Mutating a minibinder against a Frankiaceae flavin reductase domain protein

The target was an FMN-binding flavin reductase domain protein from Frankiaceae: MTVSQATGPITDASLFTAVLSHFASGITVISSTSDGRPVGLTCQSFFSLSLDPPMVAFSVARTSTSFAAIRRAGDFVVNVLSAEQRDVSSAMARSGTDKWADVRWERGTITGHPVIEETLAYLECRIAAEYDGGDHVIVTAHVLGLGHATHETARPLLFYRSSYHGLADHARA

The starting design was a 70-residue minibinder: MDVDLDDIDAVVEAAREVLAAGDDSEASDEEIEALIEELRDGANESSNNMGYMYRDLARKLEELLRRRRR

Here is the predicted structure of the unmutated complex.
């Protein structure tokens, strides 16, 4: 059934988007492998779910063809992007086959999926469950392994007010 | 309008320029349709607030095209 015309909804899409854009976030790439080739999508809805057992979550558009491939694989990597990786974020926000051409990565030791180089952190994960979230699906996952950068000057890539941002520099002793 | 359609950031900038000009925009219908296609793709491959931004721009460009075709 097509969605019937919802005459007079109170909330319009532009206002909804504008209000939610005030909630700042980091940016991740969710990566996996399909038929021996890397797949991935850009995800700002990533969050820590559970310490015991160690679990994470994110939401993804139902229409993502990259997520269809990730679901089939059953496991994936979360790549937490640094301030220098805006181009990686932008590249993954599309469906083209060349989106990995300028992205350096190595196989994760547990899942074999892409661990993007120079990220702040990564988590190798296995899908635990999917839940309805309207036009998105909420995905929960078990953390199989993880790591983080030890480089003290690493700064996060941020999304706020519909734009990319970074943190100001901090002096270190 | 000479936009690198493989660069979603350039697409966003172009879309915002077209919308700011509105009816005075010199972008062709075909150029606007290309922007819409890329924005919808970006919306599908980005979660939540990022995807919402792309989708909102695409919707506004679609409205502009509908006005032109009246």
């Amino acid at each position: 059934m097509t969605v019937s015309q919802a005459t007079g909804p109170i909330t319009d899409a532009s206002l909804f988007t504008a209000v939610l854009s005030h909630f700042a976030s980091g940016i991740t790439v969710i990566s996996s492998t399909s038929d021996g080739r890397p797949v991935g999508l850009t995800c700002q809805s990533f969050f820590s779910l559970s310490l015991d057992p160690p679990m994470v979550a994110f939401s993804v558009a139902r229409t993502s063809t990259s997520f269809a491939a990730i679901r089939r694989a059953g496991d994936f990597v979360v790549n937490v992007l640094s301030a220098e990786q805006r181009d990686v974020s932008s590249a993954m926000a599309r469906s083209g086959t060349d989106k990995w051409a300028d992205v350096r990565w190595e196989r994760g030791t547990i899942t074999g999926h892409p661990v993007i180089e120079e990220t702040l952190a990564y988590l190798e994960c296995r899908i635990a469950a999917e839940y309805d979230g309207g036009d998105h699906v909420i995905v929960t996952a078990h953390v199989l392994g993880l790591g983080h950068a030890t480089h003290e000057t690493a700064r996060p890539l941020l999304f706020y007010r519909s734009s990319y941002h970074g943190l100001a520099d901090h002096a270190r002793a | 309008m000479d936009v690198d359609l493989d660069d979603i950031d350039a697409v966003v900038e172009a879309a915002r320029e077209v919308l700011a000009a509105g009816d005075d925009s010199e972008a062709s219908d075909e150029e606007i349709e290309a922007l819409i296609e890329e924005l919808r793709d970006g919306a599908n491959e980005s979660s939540n607030n990022m995807g919402y931004m792309y989708r909102d721009l695409a919707r506004k460009l679609e409205e502009l095209l509908r006005r032109r075709r009246r």

The site had a polar side, made of the target's Arg86, Ser90, Arg94, Ser95 and Lys99 and the nearby Thr63 to Ser66, which faced the binder's first two helices. The loop after binder helix 2 ran along target Thr42 to Ser45. Helix 3 lay on a more hydrophobic surface that included target Phe16, Leu20, Ile27, Phe159 and Tyr164. All structures and binding outcomes here were predicted by computation, and none came from an experiment.

1. The first mutant was Glu45Gln+Met50Phe. Binder Glu45, in helix 2, formed a salt bridge with target Lys99 and hydrogen bonds with Thr42 and Ser64 to Ser66, while Met50, in helix 3, lay against target Ile27, Thr42, Gln44, Phe159 and Tyr164. Predicted binding was about the same, and the starting design was retained. Phe50 kept the methionine's partners, suggesting room for another large hydrophobic side chain. Gln45 bonded to target Thr65 but lost the salt bridge and much of the network. Either that mattered little or the phenylalanine compensated.

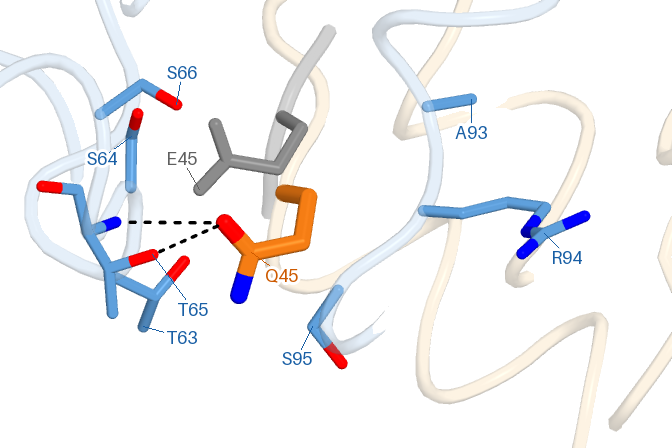
Glu45Gln near target Thr63 to Ser66 and Ala93 to Ser95, with the old side chain gray, the new one orange and target residues blue. Here and below, any dashes link polar atoms that lie close in one sampled model; a bond that most other predictions lack is treated as absent in the text.

2. In Asp9Leu+Arg55His, the binder's Asp9, in helix 1, had paired with target Arg86 and hydrogen-bonded to Ser90, whereas Arg55, in helix 3, only grazed target Asp135. The mutant was predicted to bind worse and was dropped. Leu9 rested against target Ser90 and Tyr164, and His55 found no lasting partner. Nonpolar contact was probably a poor exchange for the aspartate's salt bridge and hydrogen bond, although the histidine may have contributed.

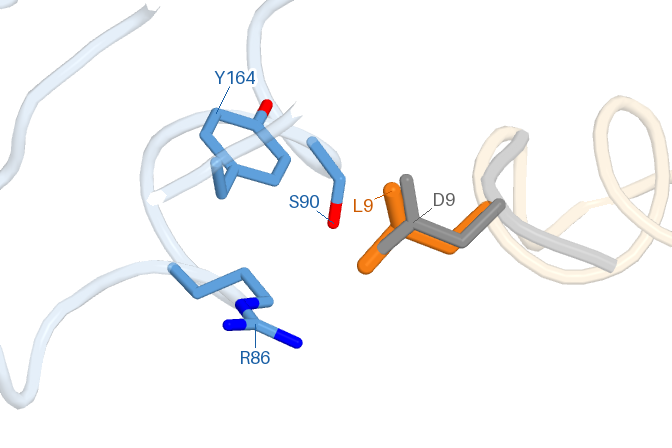
Asp9Leu beside target Arg86, Ser90 and Tyr164.

3. Asp7Asn+Glu38Val changed two acidic binder residues, one in the loop before helix 1 and one in helix 2, neither in steady contact with the target. The pair was predicted to strengthen binding, and this became the best design so far. Asn7 still had no partner, but Val38 settled against target Arg94, as did binder Ile8, and the backbone of binder Leu5 hydrogen-bonded to it. An arginine has a long aliphatic stem that small hydrophobic groups can cover, which may explain the gain, though neither mutation was tested alone.

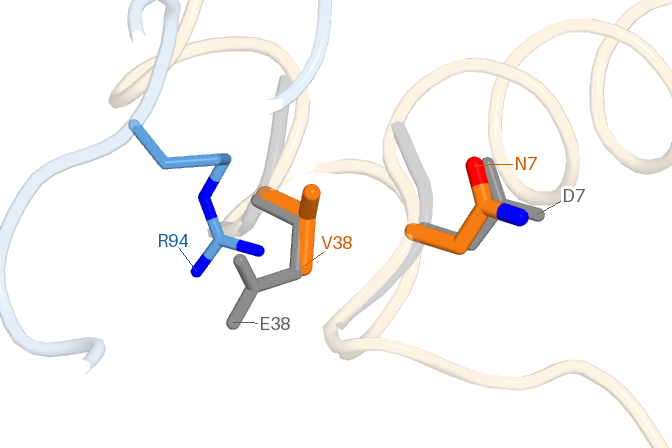
Glu38Val and Asp7Asn, shown with target Arg94.

4. Next came Asp6Asn+Asp41Lys. Binder Asp6 only brushed target Arg94 and Thr97 at this stage, while Asp41, in helix 2, made a salt bridge with Arg94 and hydrogen bonds to the side chain and backbone of target Ser95. Predicted binding was weaker, so neither mutation was kept. Asn6 made a backbone hydrogen bond to Arg94, but Lys41 hardly reached Ser95, and binder Leu5 and Val38 lost their hold on the arginine. Reversing the charge beside Arg94 seemed the likelier cause.

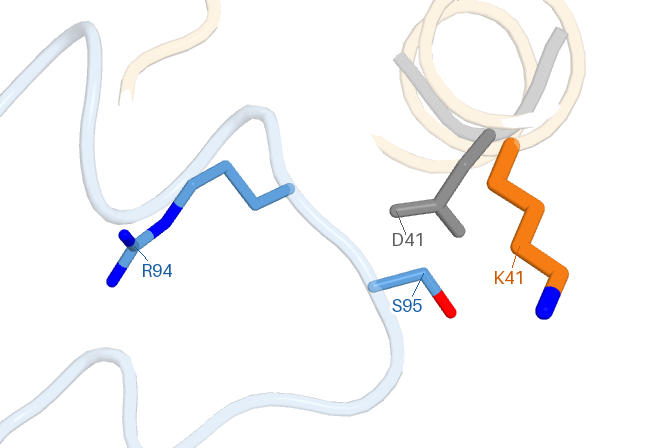
Asp41Lys next to target Arg94 and Ser95.

5. Val38Leu+Ser47His enlarged the binder valine that lay on target Arg94 and a serine in the loop after helix 2. That serine fitted against target Cys43 and hydrogen-bonded with Thr42, Gln44 and Ser45. This mutant was predicted to bind far worse and was discarded. His47 kept the backbone bond to Thr42 but otherwise shifted to target Leu41, Val60 and Ala61. Leu38 left Arg94, and binder Asp41 lost its salt bridge there. The imidazole was probably too large for the serine's niche, but two regions were disturbed at once.

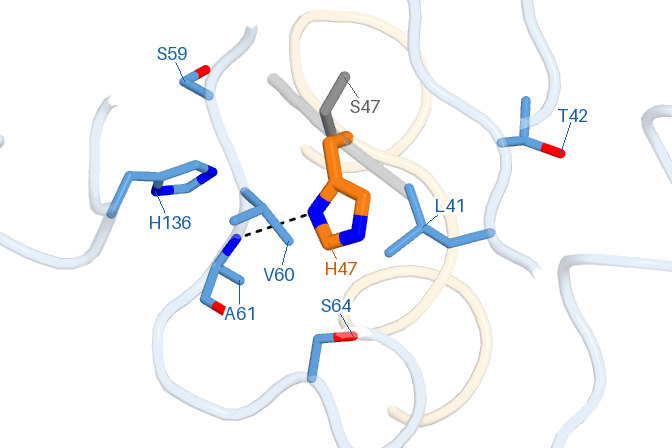
Ser47His among target Leu41, Thr42, Ser59, Val60 and Ala61.

6. Val38Leu+Tyr54Trp combined the same substitution at the Arg94 contact with a larger ring at binder Tyr54, which in helix 3 touched target Ala93. Predicted binding was much weaker, and the best design so far stood. Trp54 still touched Ala93, while target Arg94 again lost its packing with binder positions 8 and 38 and its salt bridge to Asp41. The repeated pattern suggested that leucine fitted poorly where the shorter, β-branched valine had sat, without clearing the tryptophan of blame.

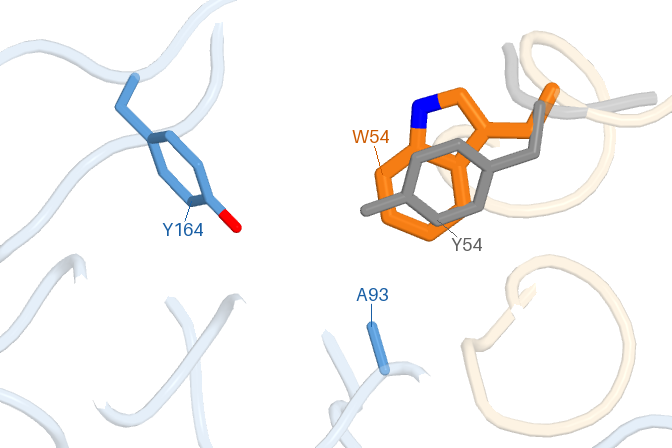
Tyr54Trp with target Ala93 and Tyr164.

7. Both mutations of Asp41Asn+Ala43Pro fell in binder helix 2, where Asp41 held target Arg94 and Ser95 and Ala43 just reached target Ala61. They were predicted to weaken binding and were not carried forward. Asn41 made only glancing contact with Ser95, as did Pro43 with target Ala93 and Arg94. Binder Asn44 switched from target Thr63 to Ser95, and Val38 came off Arg94. Like the lysine earlier, asparagine lacked the charge to pair with Arg94, and proline, with no amide hydrogen, may also have distorted the helix.

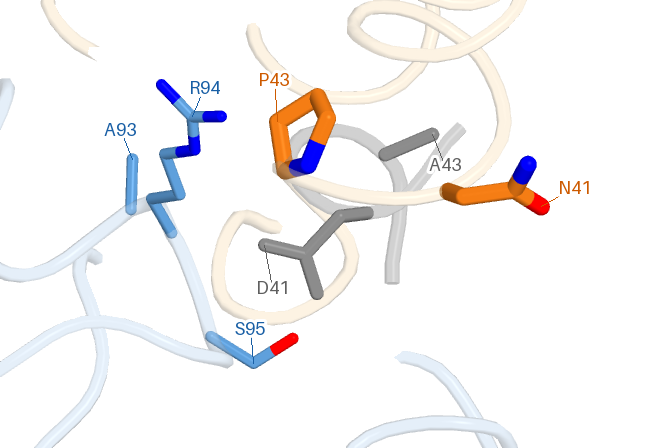
Asp41Asn and Ala43Pro facing target Ala93, Arg94 and Ser95.

8. Asp9Leu+Arg55His was then repeated on the best design so far. Here binder Asp9 still engaged target Arg86 and Ser90, though close to the like charge of Asp87, and binder Arg55 formed a salt bridge with target Asp135. Once more the mutant was predicted to bind worse and was set aside. Leu9 lay against target Arg86, Ser90 and Tyr164, and His55 made no stable contact. Losing the charge pairs apparently outweighed any relief of the repulsion from Asp87.

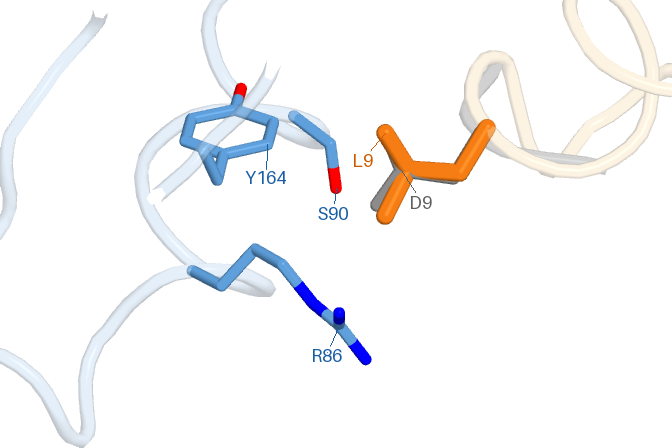
Asp9Leu in the newer background, with target Arg86, Ser90 and Tyr164.

9. Glu45Arg+Asp56Glu altered the binder glutamate that linked target Lys99, Thr42 and Ser64 to Ser66, along with a helix 3 aspartate hydrogen-bonded to target Ser14. Predicted binding weakened, and both were rejected. Glu56 preserved the Ser14 bond. Arg45 stayed against target Ala93 to Ser95 and bonded to the Arg94 backbone, but gave up the glutamate's network and put a positive charge near Lys99. Since neutral glutamine had been tolerated in the first mutant, repulsion or bulk seemed a better explanation than the missing salt bridge alone.

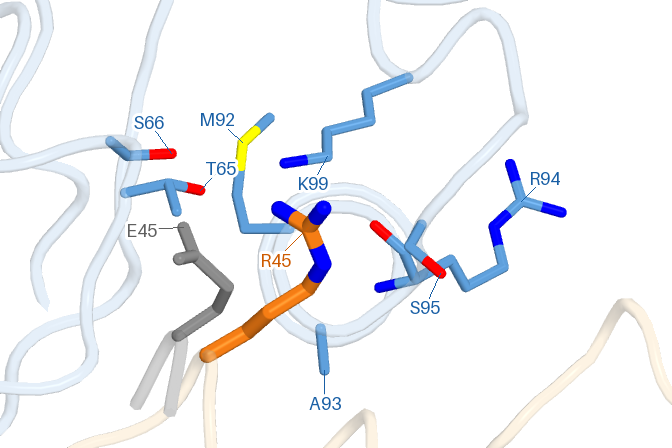
Glu45Arg amid target Thr65, Ser66, Ala93, Arg94, Ser95 and Lys99.

10. In Asn48Gly+Tyr52Phe, the binder's loop residue Asn48 had hydrogen-bonded to target Ser45, Ser59 and His136, and Tyr52, in helix 3, had leaned on target Phe16 and Thr17. The mutant was predicted to bind better and took over as the best design so far. Gly48 made only light contact with target Gln44 and Ser45, but binder Ser46 now met target Thr42 and binder Ser47 bonded to the Ser59 backbone. Phe52 extended its packing to target Leu20. Glycine may have let the loop settle more closely, and a ring without a hydroxyl may have suited the hydrophobic patch; their shares could not be separated.

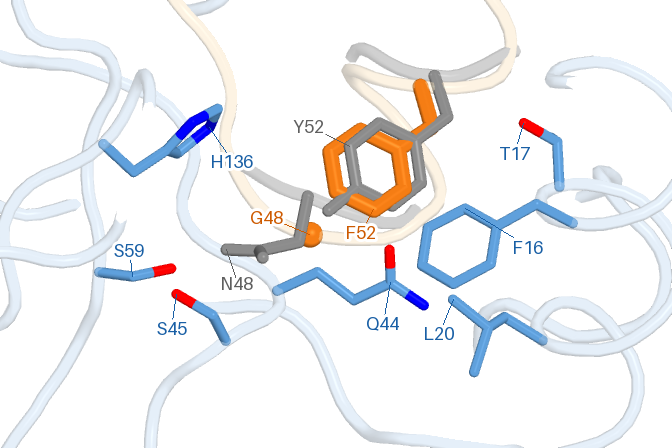
Tyr52Phe and Asn48Gly with target Phe16, Thr17, Leu20, Gln44, Ser45, Ser59 and His136.

11. Ile8Val+Arg70Gln shortened a binder helix 1 side chain that contacted target Ser90 and Arg94, and neutralized the binder's last residue, which had no steady partner. Predicted binding hardly changed, and the mutant was not adopted. Val8 retained Ser90 but not Arg94, and Gln70 stayed clear of the target. The isoleucine's extra carbon appeared to matter little.

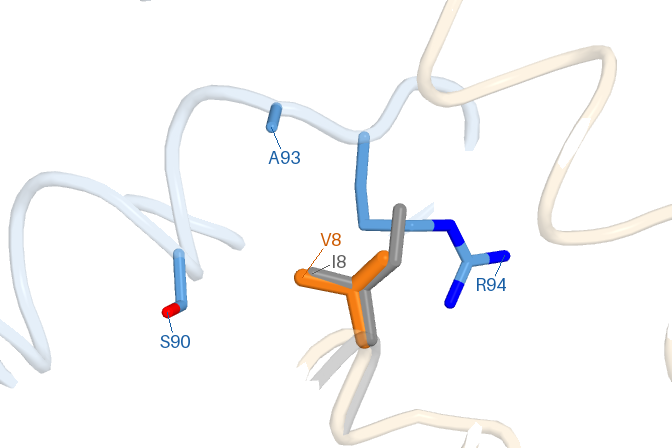
Ile8Val near target Ser90, Ala93 and Arg94.

12. Ile8Val+Gly51Ser made the same cut beside target Ser90 and Arg94 and added a side chain at binder Gly51, a helix 3 position without steady target contact. It was predicted to bind about equally well, leaving the best design so far in place. This time Val8 kept Arg94 rather than Ser90, and Ser51 only skimmed target His136. The valine seemed able to reach either neighbor at little cost.

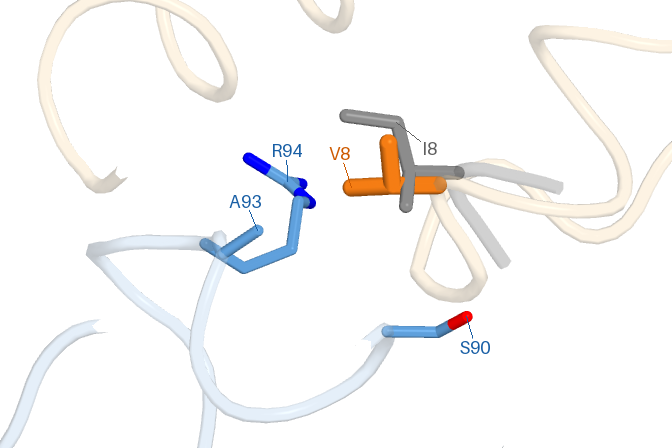
Ile8Val, from the mutant with Gly51Ser, beside target Ser90, Ala93 and Arg94.

13. Met50Arg+Phe52Asn put polar side chains into binder helix 3, where Met50 contacted target Ile27, Thr42, Phe159 and Tyr164, and Phe52 covered target Phe16, Thr17 and Leu20. The combination was predicted to weaken binding and was abandoned. Arg50 hydrogen-bonded to target Thr42, Ser89 and Tyr164 but lost Ile27, and Asn52 scarcely touched the surface. Binder Arg55 also lost its salt bridge to target Asp135. The new hydrogen bonds probably could not repay the lost hydrophobic packing and the cost of burying a charge.

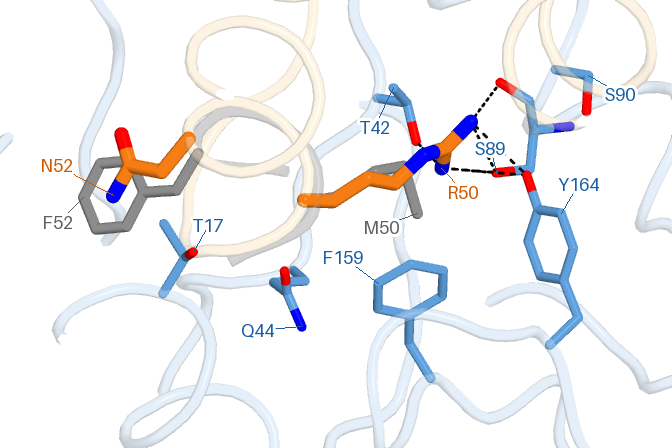
Met50Arg and Phe52Asn with target Thr17, Thr42, Gln44, Ser89, Phe159 and Tyr164.

14. Ile8Val+Asp24Val again trimmed the binder's contact with target Ser90 and Arg94, this time alongside a binder loop aspartate with no steady target contact. Predicted binding stayed roughly level, so nothing was carried forward. Val8 touched Ser90, and Val24 remained off the interface, consistent with position 8 accepting either β-branched hydrophobic residue.

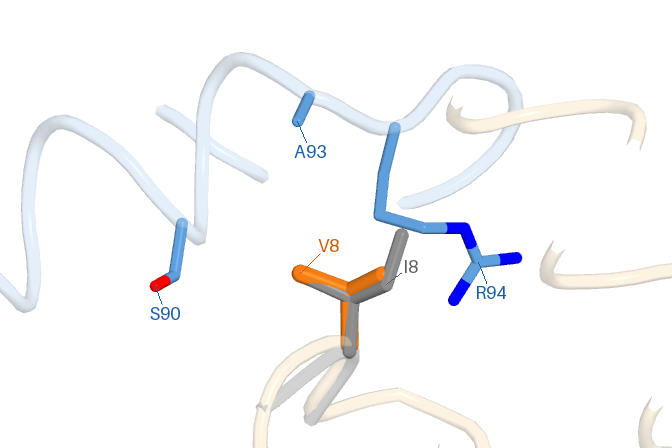
Ile8Val, from the mutant with Asp24Val, beside target Ser90, Ala93 and Arg94.

15. Gly51Ser+Arg70Gln brought together mutations at two binder positions that made no steady contact with the target. Predicted binding was stronger, and both were kept. Ser51 just reached target His136, Gln70 touched nothing consistently, and binder Asn49 regained packing against target Gln44 and Phe159. Serine may have steadied helix 3 relative to glycine, but each mutation had brought no clear gain when paired with Ile8Val, and the contacts did not really explain the result.

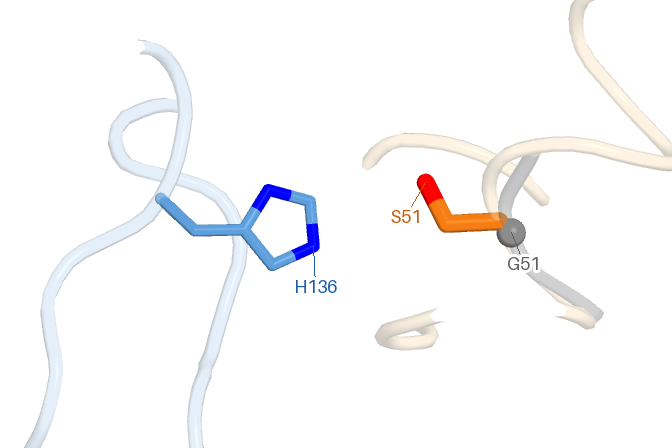
Gly51Ser next to target His136.

That mutant was the best overall. It carried Asp7Asn+Glu38Val+Asn48Gly+Gly51Ser+Tyr52Phe+Arg70Gln, had a confidently modelled interface and was predicted to bind far better than the starting design.

Its sequence was: MDVDLDNIDAVVEAAREVLAAGDDSEASDEEIEALIEVLRDGANESSGNMSFMYRDLARKLEELLRRRRQ

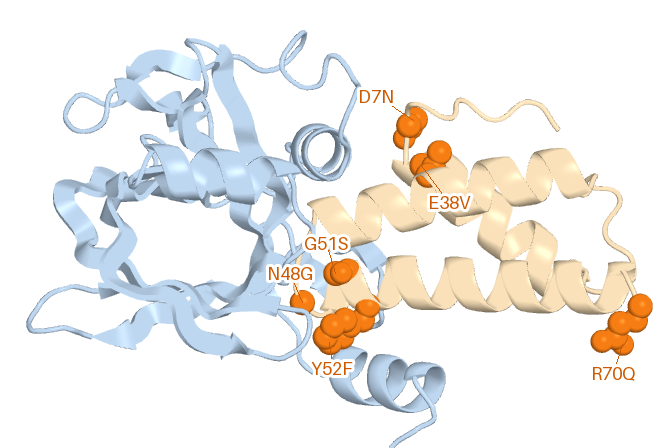
The final complex, with the target pale blue, the binder pale orange and the side chains that differ from the start as orange spheres.

With the caution that every mutation was tested in a pair, the predictions favored a binder that surrounds target Arg94, with aspartate at binder position 41, valine at 38 and isoleucine or valine at 8. They also favored charge pairs from binder Asp9 to target Arg86 and from binder Arg55 to target Asp135, and glutamate, or perhaps glutamine, at binder position 45 near target Lys99. The binder's loop did best with small residues, Ser47 and Gly48, along target Thr42 to Ser45. In helix 3, the preference was for methionine or possibly phenylalanine at 50 against target Ile27, Phe159 and Tyr164, phenylalanine at 52 against target Phe16 and Leu20, and tentatively serine at 51. The predictions argued against positive charge at binder positions 41 and 45, removing the acids at 9 and 41, extra bulk at 38, 47 and perhaps 54, proline at 43, and strongly polar side chains at 50 and 52.